User: The target is a cupredoxin family copper-binding protein from the Terrabacteria group.

Target sequence: MTSCATAAAAPPAPTPVSPTQLATVAPAKPARTAPSPVGSGPQIGIENFNFVPAEITVPVGTTVTWTNHDDVPHTSTSSDQVWDSKTLDPDGSYSFTFDKPGTYSYFCAVHPFMTARVVVQ

Starting nanobody, numbered sequentially: QVQLQESGGGLVQAGGSLRLSCAASGGLSGLLGLAWFRQAPGKAREFAAGIDTLRDTTDYEDSVKGRFTISRDNAKNTMYLQMNSLKPEDTAVYYCAAARGLPSDSLRREDNYDYWGKGTQVTVSS

The predicted pose of the binder on its target:
Amino acid sequence: MTSCATAAAAPPAPTPVSPTQLATVAPAKPARTAPSPVGSGPQIGIENFNFVPAEITVPVGTTVTWTNHDDVPHTSTSSDQVWDSKTLDPDGSYSFTFDKPGTYSYFCAVHPFMTARVVVQ
Amino acid sequence: QVQLQESGGGLVQAGGSLRLSCAASGGLSGLLGLAWFRQAPGKAREFAAGIDTLRDTTDYEDSVKGRFTISRDNAKNTMYLQMNSLKPEDTAVYYCAAARGLPSDSLRREDNYDYWGKGTQVTVSS
């Protein structure tokens, strides 16, 4: 049997990640063209029973997209019931817009050891 | 928390038109998917029309395409389904539904939707 649940514990959060393109609060307002309406914000991959990256920091108003790169189903499920992707089959994706600041812990409901968070500021 | 309430259903002759309304208490803000589902007698509930509010696109089940138009009015926190050229096969209970987040590949799955109205009956007579 190949479906081993050996990745029960999330790896420790890395040191401050490389600056994500949306991690800083940018006051710049040189808006010429409206932002793209499609999820142009940060991407979180689900791979090898992990959320990658396991923590991101994004500005208020950011749409975050999860994509399942594993060959088994996963979910992105907020611990505080702010969102629930439901089942994401392989290659499935789910988007959610964060409109309030806060720290949002989440997990995979199929594999609860898979945990991560989104920091919105 | 959003509560959804449908109105505008009724009895109409084939070839006629109806406009369904779905009022959203708590508002439409922050909802990425808005949809109408319908359940004909003796059948499973199925997708009819939807709006992806992130991409500002719409999707329609093939049998209603060109006859039904989904729209919304954010100021009134209401979405609409304009149904033209109605056929007896359109007879169903129509449900509005809303989702806080959205898969990028389909509006159509019922399990995307967190909020549901109680339904409104549409009956199309020959």

Model: All structures and effects of sequence changes here are inferred from computational predictions, not measured.

User: What does G to I at position 30 of the nanobody do?

Model: Predicted binding is weaker, so the starting design remains the reference. G30, in CDR1, has no steady target contact, and the mutant cannot be placed confidently. The contacts don't explain the loss.

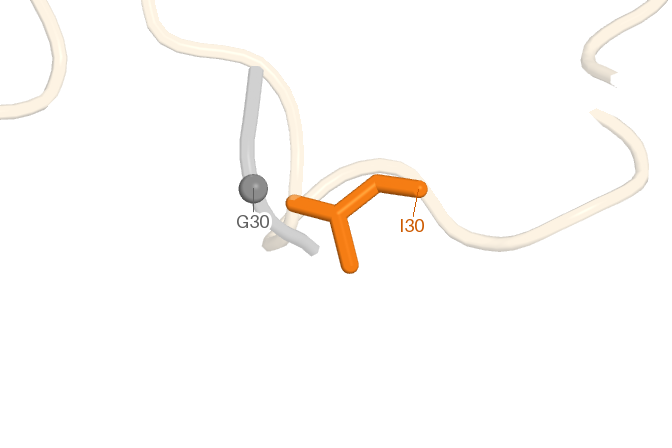
G to I at position 30, overlaid on the reference pose, with old in gray, new in orange and no target residue (otherwise blue) close enough to draw. Only one of the repeated predictions is pictured each time, with dashes for its possible hydrogen bonds; only those that persist from model to model count as bonds in the text.

User: And L to Y at position 32?

Model: This mutant underperforms in silico. L32 in CDR1 rests against target S95 and F96, while tyrosine leaves the docking uncertain. Its larger ring may fit poorly there.

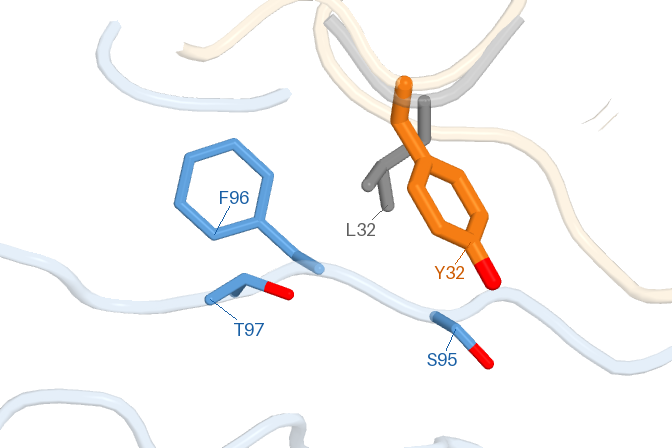
L to Y at position 32, overlaid on the reference pose beside target S95, F96 and T97.

User: What about L to D at position 32 with D to E at position 111?

Model: The pair makes a poorer predicted binder. In the reference, L32 meets target S95 and F96, and D111 in CDR3 forms a backbone hydrogen bond to target K86. The mutant has no reliable pose. Burying a charge at 32 could be costly, but neither replacement is isolated.

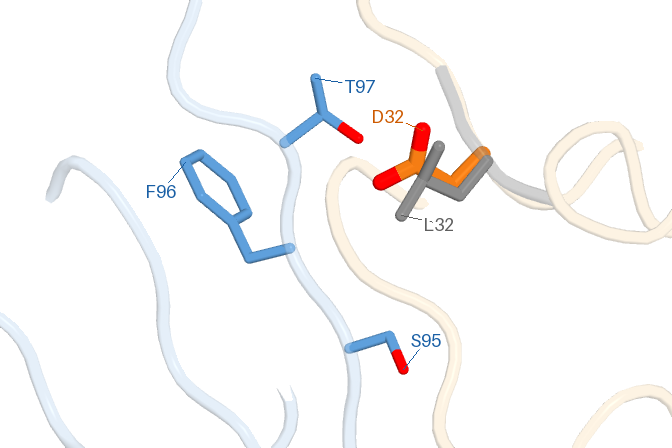
L to D at position 32, overlaid on the reference pose beside target S95, F96 and T97.

User: G to S at position 101?

Model: It weakens predicted binding. G101 in CDR3 just grazes target Y94, S95 and F96, and serine yields no convincing complex. This spot may need glycine's small size or backbone freedom.

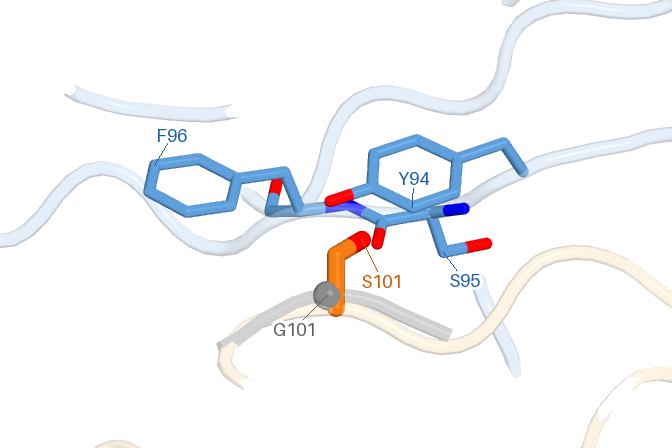
G to S at position 101, overlaid on the reference pose beside target Y94, S95 and F96.

User: P to A at position 103?

Model: Predicted binding is much stronger, and this mutant becomes the reference. Both residues lie against target Y94, and the neighboring binder S104 loses one hydrogen bond to target S93, so those contacts don't explain the gain. Perhaps removing proline's constraint helps CDR3 align with the target strand.

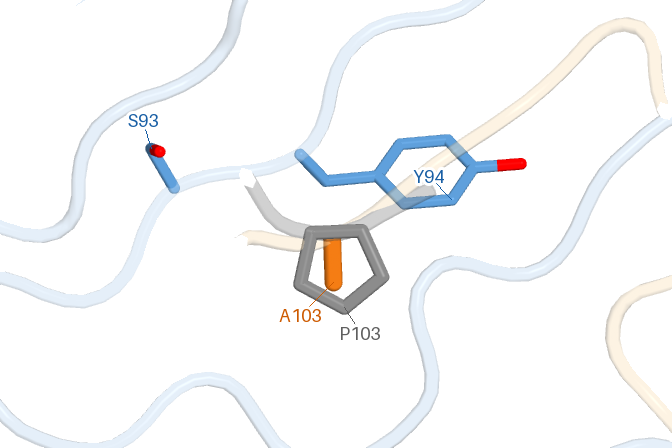
P to A at position 103, with target S93 and Y94.

User: How about R to F at position 100 with A to I at position 103?

Model: This mutant underperforms badly in silico. In the reference, CDR3's R100 leans on target F96, pairs backbones with T97 and forms a salt bridge with D99, while binder A103 meets target Y94. No dependable pose emerges for the mutant. Lost charge or added bulk could be responsible.

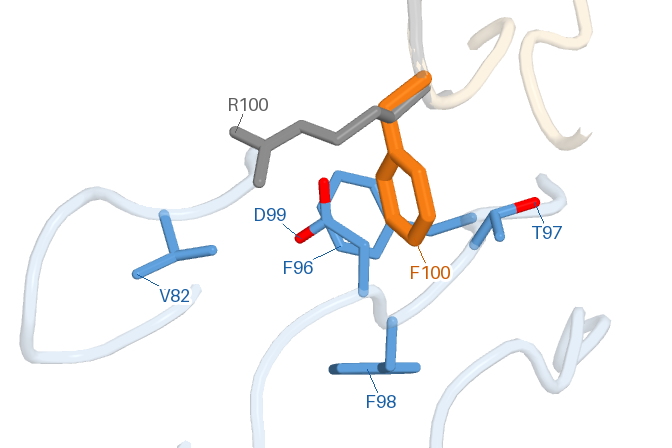
R to F at position 100, overlaid on the reference pose near target F96, T97 and D99.

User: G to W at position 101?

Model: The result is a far poorer predicted binder. Glycine lightly brushes target Y94 through F96, whereas tryptophan leaves the placement unresolved. Together with the serine result, this suggests little tolerance for a side chain.

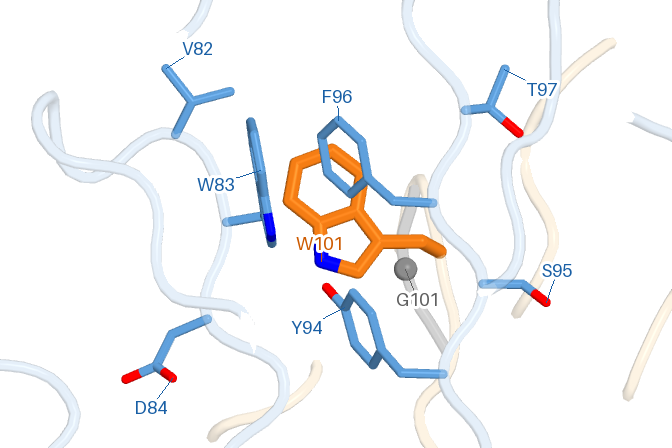
G to W at position 101, overlaid on the reference pose near target V82 through D84 and Y94 through T97.

User: L to G at position 102?

Model: Predicted binding is much weaker. This CDR3 position keeps its backbone hydrogen bond with target S95, though binder R109 loses contact with target K86. Leucine may help hold the loop in shape, where glycine would loosen it.

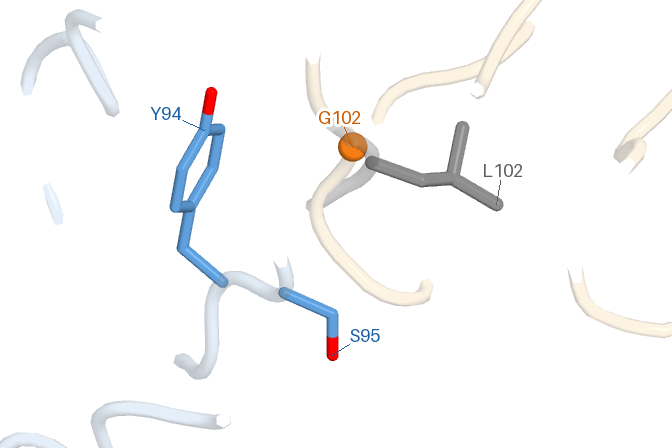
L to G at position 102, with target Y94 and S95.

User: What happens with S to R at position 104 and D to L at position 111?

Model: Together they underperform by a wide margin in silico. R104 in CDR3 keeps serine's backbone pairing with target S93 and adds a hydrogen bond to the backbone of target D91. However, D111's salt bridge to target K86 disappears, and leucine finds no steady partner. The binder shifts, separating its A103 from target Y94 and its R109 from target K86. Losing the acid plausibly matters, but either replacement could contribute.

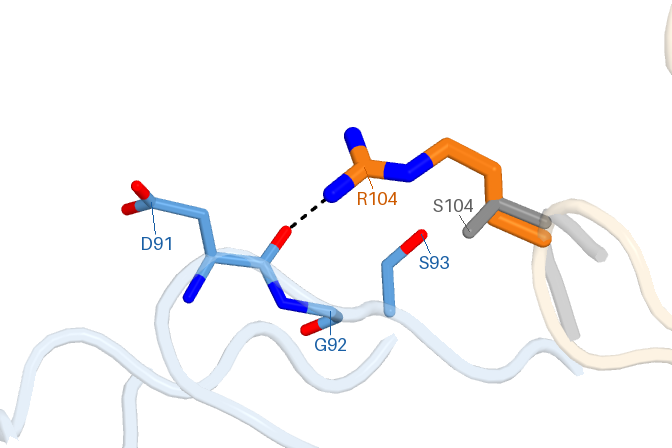
S to R at position 104, with the old binder overlaid on the new pose beside target D91, G92 and S93.

User: R to L at position 55?

Model: That gives a poorer predicted binder. This CDR2 position trades a glancing contact with target S93 for one with target P37. Elsewhere, binder R100 loses its salt bridge to target D99, so the cost may be indirect.

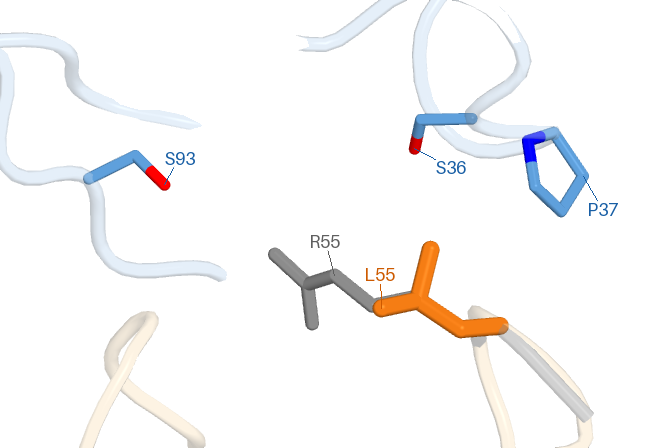
R to L at position 55, with target S36, P37 and S93.

User: G to I at position 30 with L to Q at position 54?

Model: This mutant outperforms the reference in silico and takes its place, keeping A103. In CDR2, L54 only skims target S95, whereas Q54 hydrogen bonds to it, a natural match of amide and serine. Binder position 30 trades a backbone hydrogen bond to target T97 for packing against target D99.

Binder R100 now bonds to target T97's backbone in place of their backbone pairing, and binder D111 gains a backbone hydrogen bond to target K86. Packing is lost between binder L32 and target T63, and between binder R109 and target K86. Since I30 alone underperforms in the starting design, Q54 may drive the gain, but the background differs and neither is isolated here.

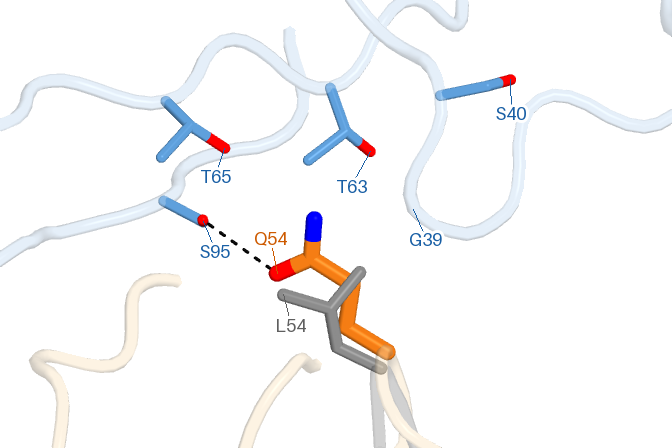
L to Q at position 54, with target G39, S40, T63, T65 and S95.

User: Q to W at position 54?

Model: Predicted binding becomes far weaker. Glutamine hydrogen bonds to target S95, while the tryptophan mutant cannot be docked with confidence. The bulky ring probably crowds this site.

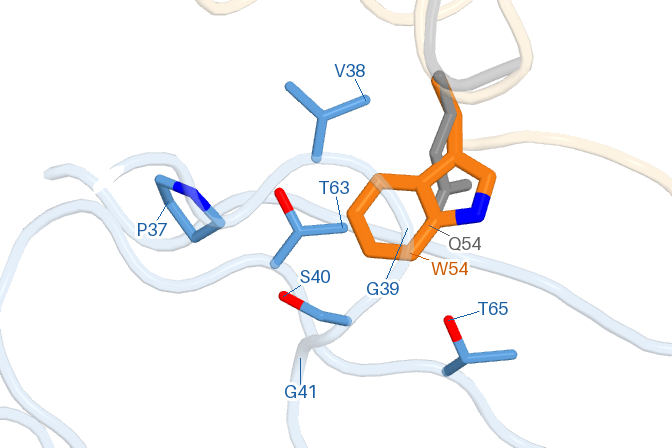
Q to W at position 54, overlaid on the reference pose near target P37 through G41, T63 and T65.

User: L to K at position 102?

Model: It is a much poorer predicted binder. L102 pairs its backbone with target S95, and lysine gives no trustworthy pose. Both lysine and glycine can offer that backbone bond, so leucine's hydrophobic side chain seems to matter, perhaps by supporting the loop.

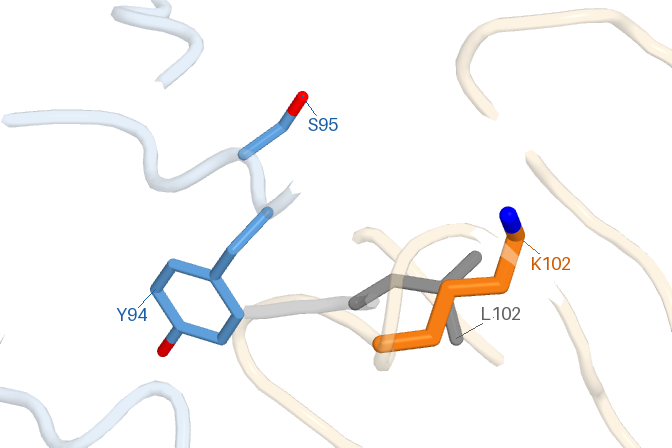
L to K at position 102, overlaid on the reference pose beside target Y94 and S95.

User: S to N at position 104?

Model: In silico, it underperforms sharply. Asparagine preserves serine's hydrogen bonding to the backbone of target S93 and adds packing against target G92. These contacts don't account for the drop.

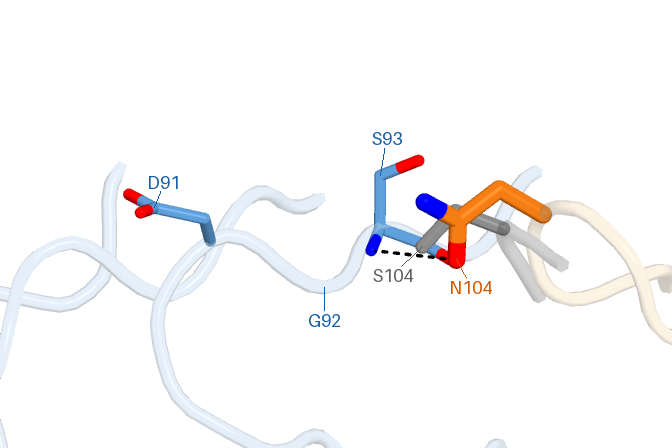
S to N at position 104, with target D91, G92 and S93.

User: A to Y at position 103 with S to T at position 104?

Model: The pair greatly weakens predicted binding. Y103 sits against target L88 instead of Y94, and T104 keeps the backbone pairing with target S93 but loses serine's additional bond there. The binder moves, and its Q54 no longer bonds to target S95. Extra bulk at either position may displace the loop.

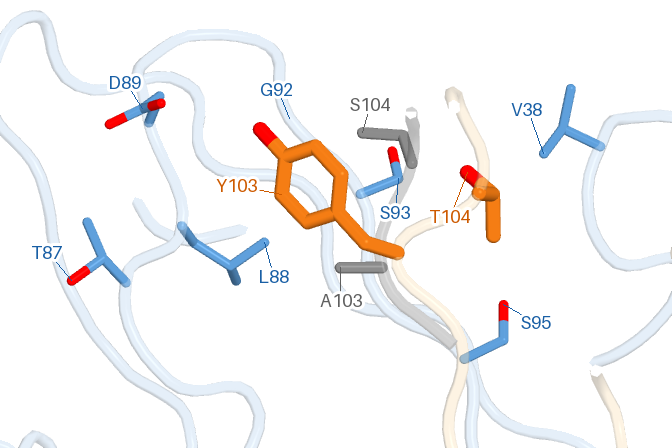
A to Y at position 103 and S to T at position 104, with target residues including L88, S93 and S95.

User: I to R at position 30?

Model: This is a far poorer predicted binder. Arginine retains isoleucine's packing against target D99, adds a salt bridge to it and reaches target G61. Yet binder R100 loses its hydrogen bond to target T97's backbone. Another arginine near target D99 may disturb R100, outweighing the new contacts.

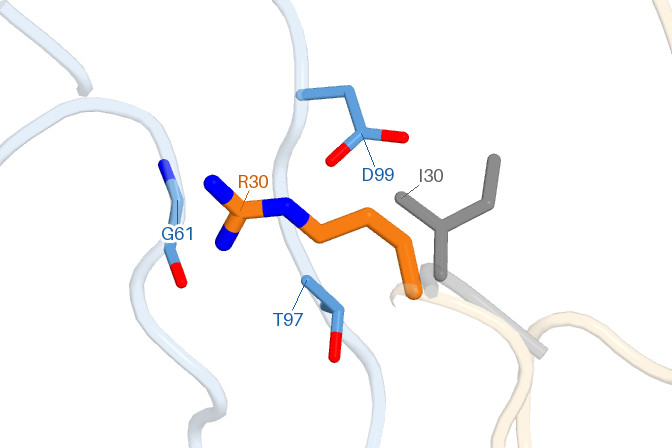
I to R at position 30, with target G61, T97 and D99.

User: Which design comes out best, and what does this target want?

Model: The best carries G to I at position 30, L to Q at position 54 and P to A at position 103. Its predicted binding is much stronger than the starting design's, with moderate confidence in the modelled interface.

Final sequence: QVQLQESGGGLVQAGGSLRLSCAASGGLSILLGLAWFRQAPGKAREFAAGIDTQRDTTDYEDSVKGRFTISRDNAKNTMYLQMNSLKPEDTAVYYCAAARGLASDSLRREDNYDYWGKGTQVTVSS

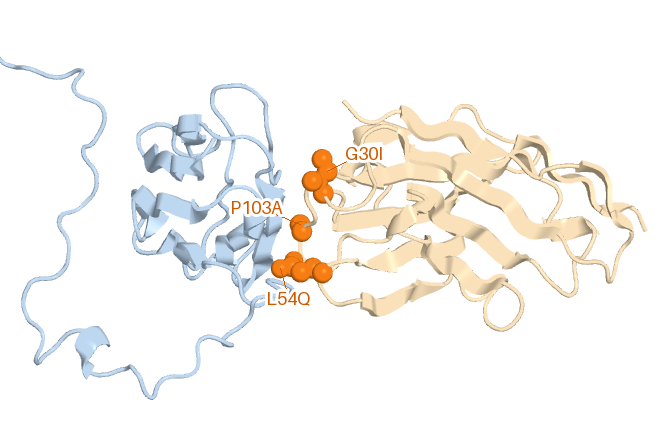
The whole final complex, with the target pale blue, the binder pale orange and side chains that differ from the start as orange spheres.

The predictions favor a CDR3 that runs along the target strand from S93 to T97, with binder L102 and S104 pairing backbones with target S95 and S93. In that loop they prefer glycine at 101, hydrophobic leucine at 102, small alanine at 103 against target Y94, and serine at 104. Complementary charges flank this stretch: binder R100 by target D99, and binder D111 by target K86.

Outside CDR3, they favor leucine at 32 against target S95 and F96, keeping R55, and the combination of polar Q54 at target S95 with I30 at target D99. They disfavor proline at 103, larger side chains at 101 or 104, glycine or lysine at 102, tyrosine at 32, tryptophan at 54 and arginine at 30, even where a replacement adds contacts.